The binder covers a patch of leucine, isoleucine and methionine side chains, bordered by helical lysines and an acidic C-terminal tail. This surface belongs to the target, a helix-turn-helix transcriptional regulator from Staphylococcus.

Target: MNIKARRKEINVALANRETNLKQVSKEIGMSPTNLYNIVGDKPTLKGALKLAKYLDGQLEDYFEIDIEE

Starting antibody Fv: VH: EVQLQESGPGLVKPSETLSLTCTVSGDSLSKYLLNWIRQPPGRALEWMGYILSEGYSVYSLSLRSRITISRDTSKNQYSLRLSSVTAADTAMYYCALTRKSRLSTDYWGQGTTVTVSS VL: DIVLTQSPSSLSASVGDRVTITCRASESLNPRRSRLMHWFQQKPGKAPKLLIYLLSRLQSGVPSRFSGSGSGTDFTLTISSLQPEDFATYYCQQSKFQPATFGQGTKLEIK

Predicted starting complex, target first:
């Protein structure tokens, strides 16, 4: 299973809320470094679910999920 | 061999809380999402929510104001609580395991019937 | 949310018949989401049983007479030669981490 952030959709949602990832990390109880990894090179399922919930959306609105064959 | 068993009261009064337990054995829980799925009599399956092995829960939008799914790691048990029940909550309730690697729901409990009645 | 509509809602068939059940998605699914289609069999009073996962793969212990296919909006379950034990209700499911969607079911009865 591969998880990849939809950076454009996340950035638009952050802009609409007039916030940034550092501020969001405080609100969802996650270190800034961990949240940067979730949006970047090292997404985890739990982290992705938490960000999507904060953005009032579903996981697949903000993350692409690819199931390996 | 993976085994799941639902348990709890079969009858719940309107406005009260439905409370069920799922006992799981036979494999590592980190491979799975544990779901609660219900089926009203003669109707389709309805997904209610799941819980990760890390304890993080995800709920259907229609139920999220009334539902809690939790885990007791010391007893290998999972709980469903659904508050403020009405007759519409009468159903067969299943716990089931979805493999993360395929998003397929391979293992189901036998189900337990809950009737909401005065 | 995706709505899955199965057709027919019920059908009668004879042992040995070829049966096709259709599941239609309310919007076209890209290839990755099309792969996340699964099929279940449910007999009265029993839990659902996984038959087909990831569009076309047979679950362990499922006979090869069952097959799945489709893409976009249209998905099918086919039973190539119906057996007496195949009389049941069949459900399609589009899975994702939030939330899974089931079709309304197709009841397959003996003629």
């Amino acid at each position: 299973m591969n998880i990849k952030a939809r950076r454009k959709e996340i950035n638009v949602a952050l802009a609409n809320r007039e916030t940034n990832l550092k501020q969001v990390s405080k609100e969802i109880g996650m270190s800034p470094t961990n949240l940067y990894n979730i949006v970047g090179d090292k997404p985890t399922l739990k982290g992705a679910l938490k960000l999507a919930k904060y953005l009032d959306g579903q996981l697949e609105d903000y993350f692409e999920i690819d199931i390996e064959e | 061999e993976v085994q799941l068993q639902e348990s709890g009261p079969g009858l719940v009064k309107p406005s009260e809380t439905l409370s069920l337990t799922c006992t799981v054995s036979g494999d590592s829980l980190s491979k799975y999402l544990l779901n609660w799925i219900r089926q009203p009599p003669g109707r389709a399956l309805e997904w209610m929510g799941y819980i990760l092995s890390e304890g993080y829960s995800v709920y259907s939008l229609s139920l999220r104001s009334r539902i809690t799914i939790s885990r007791d790691t010391s007893k290998n048990q999972y709980s469903l609580r659904l508050s403020s029940v009405t007759a519409a909550d009468t159903a067969m309730y299943y716990c089931a395991l979805t493999r993360k690697s395929r998003l397929s729901t391979d293992y189901w409990g036998q189900g337990t019937t809950v009737t909401v009645s005065s | 949310d995706i709505v899955l509509t199965q057709s027919p809602s019920s059908l009668s068939a004879s042992v040995g018949d070829r049966v096709t059940i259709t599941c239609r998605a309310s919007e076209s699914l890209n290839p990755r989401r099309s792969r996340l289609m699964h099929w279940f069999q449910q007999k009265p009073g029993k839990a659902p049983k996984l038959l087909i996962y990831l569009l076309s793969r047979l679950q362990s212990g499922v006979p090869s007479r069952f097959s799945g296919s489709g893409s976009g909006t249209d998905f099918t379950l086919t039973i190539s030669s119906l057996q007496p034990e195949d009389f049941a209700t069949y459900y399609c499911q589009q899975s994702k981490f939030q939330p899974a969607t089931f079709g309304q079911g197709t009841k397959l009865e003996i003629k």

All structures and binding effects here are computed, not measured. H: and L: mark the binder's heavy and light chains, target residues have no prefix, and numbering is sequential along each chain. Each round modifies the working design, the best so far, and substitutions carry forward only where stated.

Round 1. L:Gln98 packs against Gln58 and hydrogen-bonds to the Leu59 backbone. Were the binder to carry serine in place of L:Gln98, how would it fare?

Prediction: Likely better than the start, and serine is kept. It preserves both contacts, while L:Lys96 gains a hydrogen bond to Gln58, H:Leu52 reaches Leu45, and L:Arg35 loses its bond to Ile67. The shorter side chain may let its neighbours settle differently.

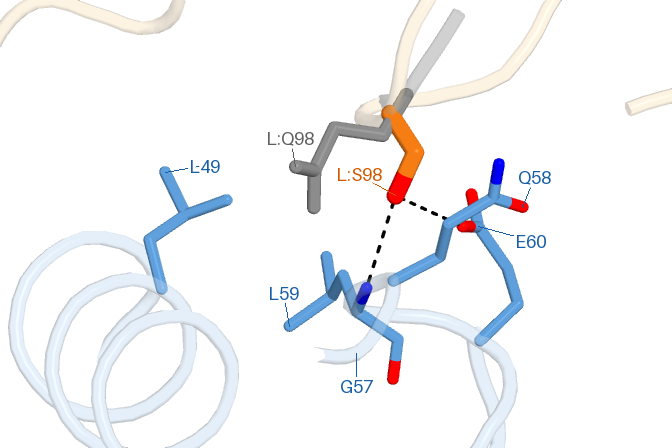
Serine (orange) in place of L:Gln98 (gray), with target residues including Gln58 and Leu59 in blue. Each close-up shows one of several predicted models, with close polar atoms joined by dashes; the text goes by what most predictions agree on, which may be fewer bonds.

Round 2. L:Phe97 nestles among Met1, Leu45, Leu59 and Ile65, its backbone bonding to Glu60; L:Ser98 contacts Gln58 and Leu59. How do tryptophan in place of L:Phe97 and glutamate in place of L:Ser98 affect affinity?

Prediction: Computed affinity falls sharply. No reliable bound arrangement emerges, so neither substitution can be singled out.

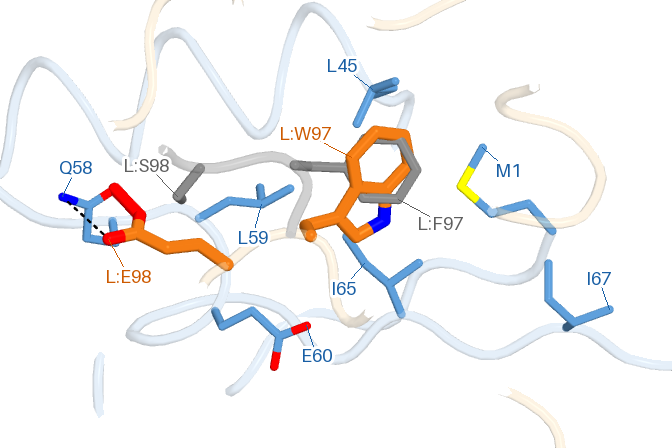
Tryptophan at L:97 and glutamate at L:98, with Leu45, Gln58 and Leu59.

Round 3. H:Ser101 bonds backbone to backbone with Glu68, and L:Phe97 occupies the hydrophobic patch. What is expected from aspartate in place of H:Ser101 with tryptophan in place of L:Phe97?

Prediction: Likely comparable to the working design. Tryptophan retains phenylalanine's contacts and also leans on Glu60, so a larger ring seems to fit. Aspartate keeps the backbone bond but puts negative charge beside Glu68.

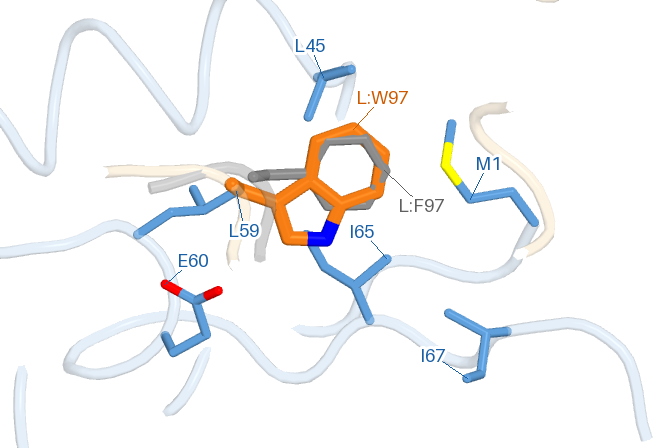
Tryptophan in place of L:Phe97, with Met1, Leu45, Leu59 and Ile65.

Round 4. L:Arg35 grazes Ile67 and Glu69, while L:Ser98 contacts Gln58 and Leu59. How would the binder fare with phenylalanine in place of each?

Prediction: Likely on par. The binder sits differently, with L:Phe98 against Glu60 and L:Phe35 lacking a lasting partner. The shift may offset the lost Leu59 bond.

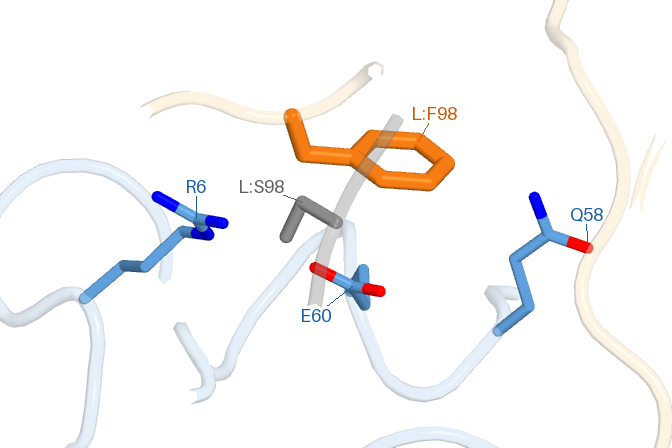
Phenylalanine in place of L:Ser98, with Gln58 and Glu60, the old binder overlaid on the new pose.

Round 5. H:Arg102 only brushes Ile67. What does tyrosine in place of H:Arg102 do to affinity?

Prediction: Modelled affinity drops greatly. Tyrosine also brushes Ile67; elsewhere, H:Lys100 reaches Met1 and L:Lys96 loses its Gln58 bond. These contacts hardly explain so large a loss.

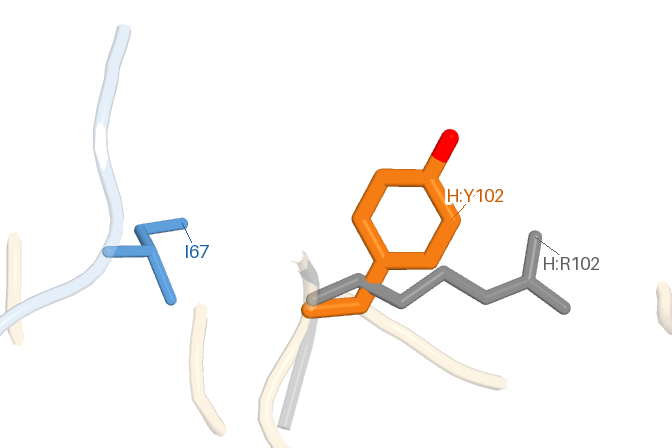
Tyrosine in place of H:Arg102, with Ile67, the old binder overlaid on the new pose.

Round 6. H:Glu54 lightly contacts Lys46, and L:Phe97 rests on the hydrophobic patch. What is expected from threonine in place of H:Glu54 with valine in place of L:Phe97?

Prediction: Likely severely impaired, with no dependable placement on the target. Valine may be too small to span the patch, though the two substitutions cannot be separated.

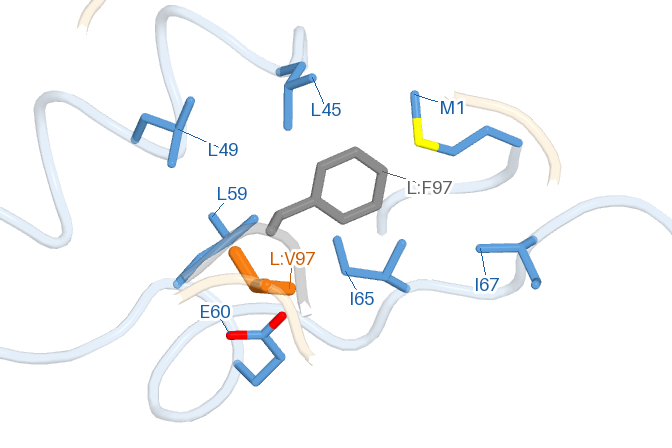
Valine in place of L:Phe97, overlaid on the earlier pose, with Leu45, Leu59 and Ile65.

Round 7. H:Arg102 skims Ile67. Were the binder to carry isoleucine in its place, how would it fare?

Prediction: Likely far worse. The faint Ile67 contact persists. Since both uncharged replacements fare badly, arginine's positive charge may matter near the acidic tail.

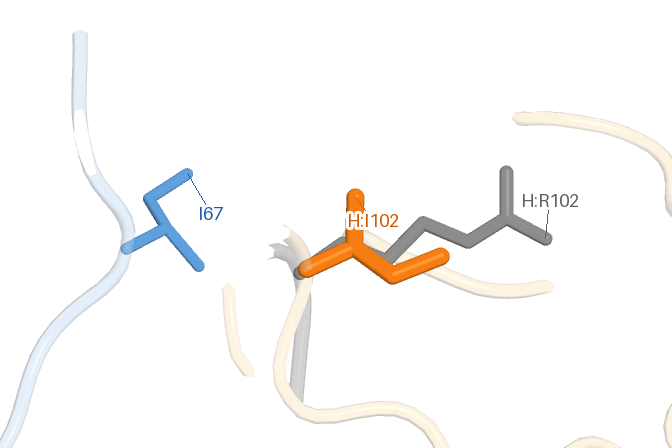
Isoleucine in place of H:Arg102, with Ile67, the old binder overlaid on the new pose.

Round 8. H:Ser101 shares a backbone bond with Glu68, and L:Pro99 grazes Gln58. How do aspartate in place of H:Ser101 and serine in place of L:Pro99 affect affinity?

Prediction: Computed affinity increases, and both are kept. Aspartate loses the bond and merely brushes Ile67, serine still grazes Gln58, and H:Glu54 settles against Lys46. Removing proline might relax the loop carrying L:Phe97, but neither substitution is tested alone.

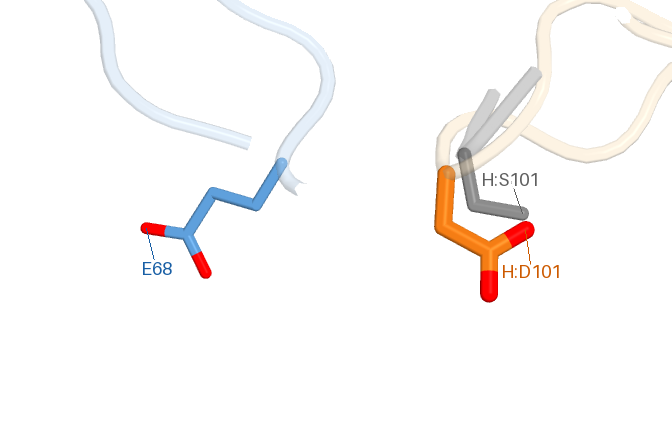
Aspartate in place of H:Ser101, with Glu68.

Round 9. L:Arg35 now lies against Glu69. What is expected from lysine in place of L:Arg35?

Prediction: Likely comparable. Lysine keeps the charge but makes no persistent contact, suggesting that this packing against Glu69 contributes little.

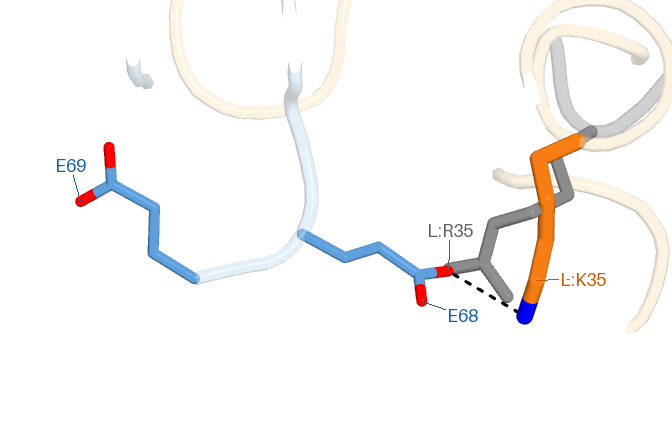
Lysine in place of L:Arg35, with Glu68 and Glu69.

Round 10. H:Glu54 rests against Lys46. How would the binder fare with valine in place of H:Glu54?

Prediction: Likely worse. Valine scarcely reaches Lys46; glutamate's length and negative charge probably suit that lysine better.

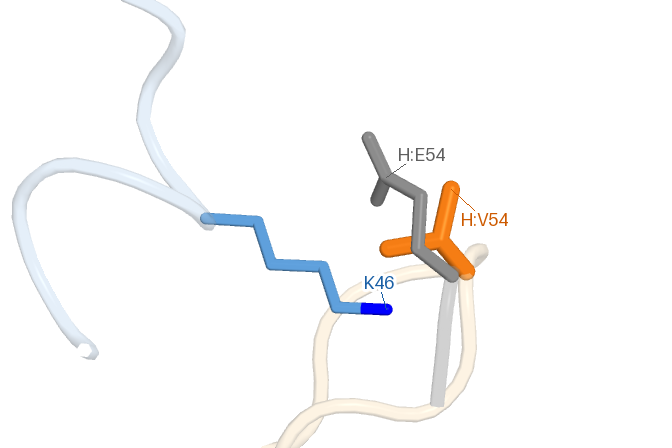
Valine in place of H:Glu54, with Lys46.

Round 11. L:Ser98 touches Gln58 and now hydrogen-bonds to Glu60 as well as the Leu59 backbone. How does glycine in place of L:Ser98 affect affinity?

Prediction: Modelled affinity decreases. Glycine only skims Gln58 and Glu60. The lost hydrogen bonds, and perhaps a floppier loop, seem to outweigh new heavy-chain contacts with the tail.

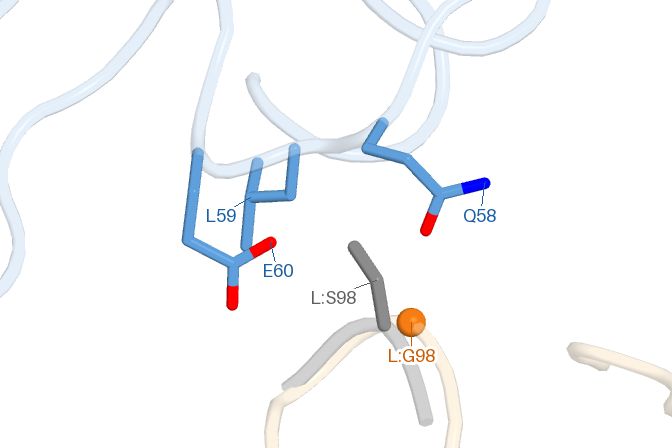
Glycine in place of L:Ser98, with Gln58, Leu59 and Glu60.

Round 12. L:Lys96 bonds to Gln58 and touches Glu60, while L:Ser98 engages both and Leu59. What is expected from serine in place of L:Lys96 with glutamate in place of L:Ser98?

Prediction: Likely improved, and both are kept. L:Ser96 has no stable partner, while L:Glu98 packs against Gln58 and Leu59 and bonds to the latter's backbone. H:Lys100 reaches Met1 and H:Asp101 bonds to the Glu68 backbone, but H:Glu54 leaves Lys46, H:Val58 leaves Leu49, and L:Phe97 loses its Glu60 bond. Glutamate also appears in round 2, so its effect may depend on its neighbours.

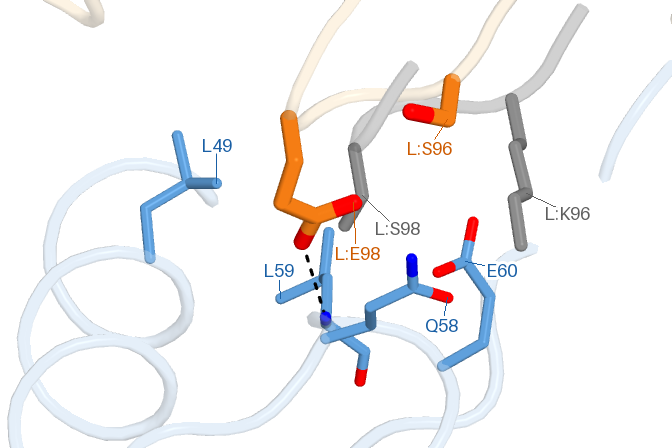
Serine at L:96 and glutamate at L:98, with Gln58, Leu59 and Glu60.

Round 13. L:Arg35 now bonds to the Glu68 backbone, and L:Glu98 holds Gln58 and Leu59. How would the binder fare with lysine in place of L:Arg35 and leucine in place of L:Glu98?

Prediction: Likely far worse. Lysine forms a salt bridge with Glu69 and leucine adds contact with Leu49, but both bonds to the target backbone disappear, and L:Arg32 approaches the like-charged Arg6. Either could contribute, and neither substitution is isolated.

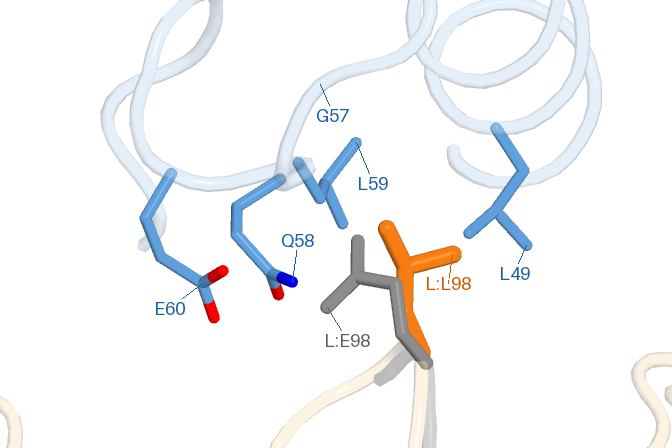
Leucine in place of L:Glu98, with Leu49, Gln58 and Leu59.

Round 14. L:Phe97 contacts Met1, Leu45, Leu59 and Ile65. What does arginine in place of L:Phe97 do to affinity?

Prediction: Computed affinity falls steeply. Arginine reaches all but Met1, yet burying its charge among nonpolar side chains is probably costly.

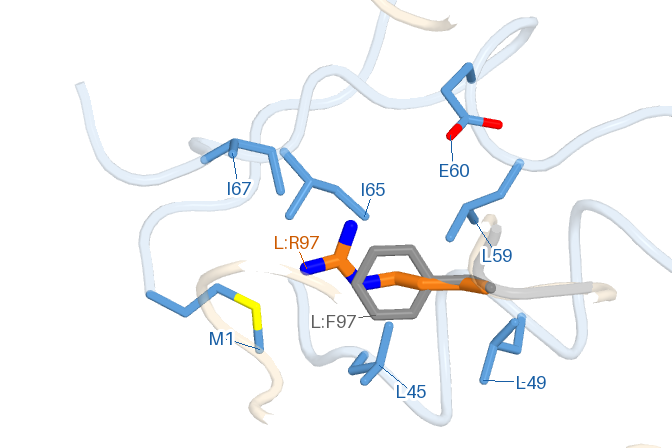
Arginine in place of L:Phe97, with Met1, Leu45, Leu59 and Ile65.

Round 15. H:Tyr50 grazes Leu49, and L:Arg32 bonds to the Ile65 backbone. What is expected from leucine in place of H:Tyr50 with glycine in place of L:Arg32?

Prediction: Likely impaired. Neither new residue keeps hold of the target, although L:Arg33 gains a salt bridge with Glu60. Losing the Ile65 bond is a plausible cause, but either substitution may be responsible.

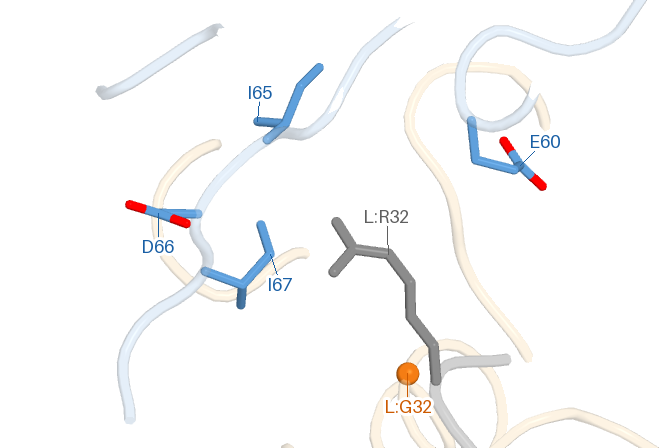
Glycine in place of L:Arg32, with Ile65 and Asp66.

Round 16. L:Arg57 forms a salt bridge with Glu68 and bonds to the Glu69 backbone; L:Phe97 covers the hydrophobic patch. How would the binder fare with glutamine in place of L:Arg57 and arginine in place of L:Phe97?

Prediction: Likely far worse, with the bound arrangement uncertain. Round 14 suggests that L:Arg97 could account for this alone, leaving glutamine's effect unknown.

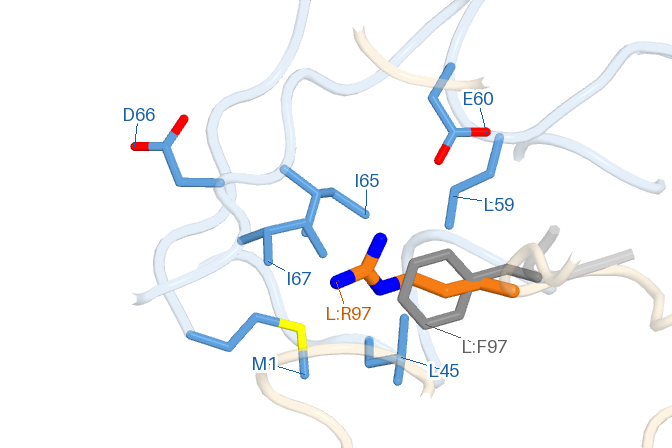
Arginine in place of L:Phe97, with Leu45, Leu59, Ile65 and Ile67.

Round 17. H:Tyr56 lies across Lys46, Leu49 and Lys50, and L:Arg35 bonds to the Glu68 backbone. How do leucine in place of H:Tyr56 and histidine in place of L:Arg35 affect affinity?

Prediction: Modelled affinity decreases. Both residues retain these contacts and histidine adds Glu69, so the contacts leave the loss unexplained.

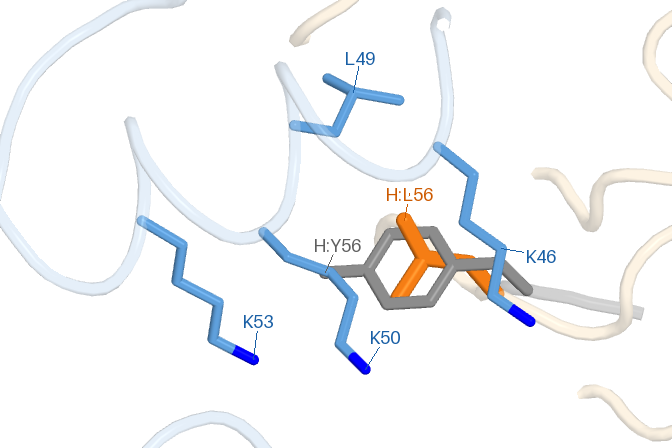
Leucine in place of H:Tyr56, with Lys46, Leu49 and Lys50.

The best design overall comes from round 12 and carries H:Asp101, L:Ser96, L:Glu98 and L:Ser99. It is predicted to bind far better than the start, with a confidently modelled interface.

Final design: VH: EVQLQESGPGLVKPSETLSLTCTVSGDSLSKYLLNWIRQPPGRALEWMGYILSEGYSVYSLSLRSRITISRDTSKNQYSLRLSSVTAADTAMYYCALTRKDRLSTDYWGQGTTVTVSS VL: DIVLTQSPSSLSASVGDRVTITCRASESLNPRRSRLMHWFQQKPGKAPKLLIYLLSRLQSGVPSRFSGSGSGTDFTLTISSLQPEDFATYYCQQSSFESATFGQGTKLEIK

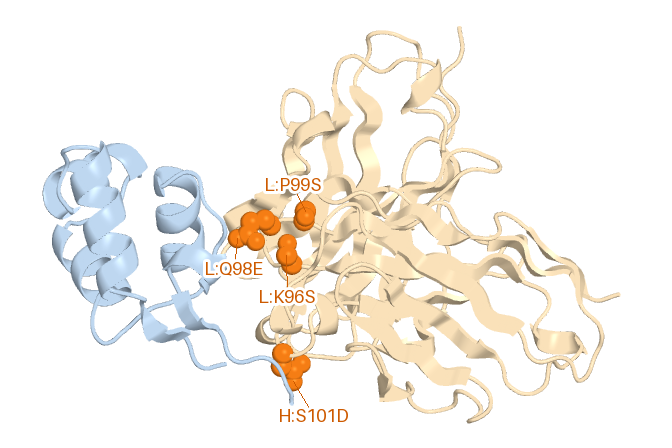
The final complex, target pale blue and binder pale orange, with side chains that differ from the start as orange spheres.

The predictions favor an aromatic ring at L:97 against Met1, Leu45, Leu59 and Ile65. Beside it, they favor a polar side chain at L:98 that bonds to the Leu59 backbone: serine, or glutamate in the company of L:Ser96 and L:Ser99. They also favor arginine at H:102, which forms a salt bridge with Glu68 in the final model. L:Arg32, L:Arg35 and L:Arg57 bond to the backbone along the tail, H:Leu103 and L:Leu54 cover Ile67, and H:Leu52 and H:Tyr56 lie on the helix around Lys46, though their individual value is less certain.

The predictions argue against arginine at L:97, glycine at L:98, valine at H:54, and tyrosine or isoleucine at H:102. Valine at L:97 and leucine at L:98 also look risky, though each appears only alongside another substitution.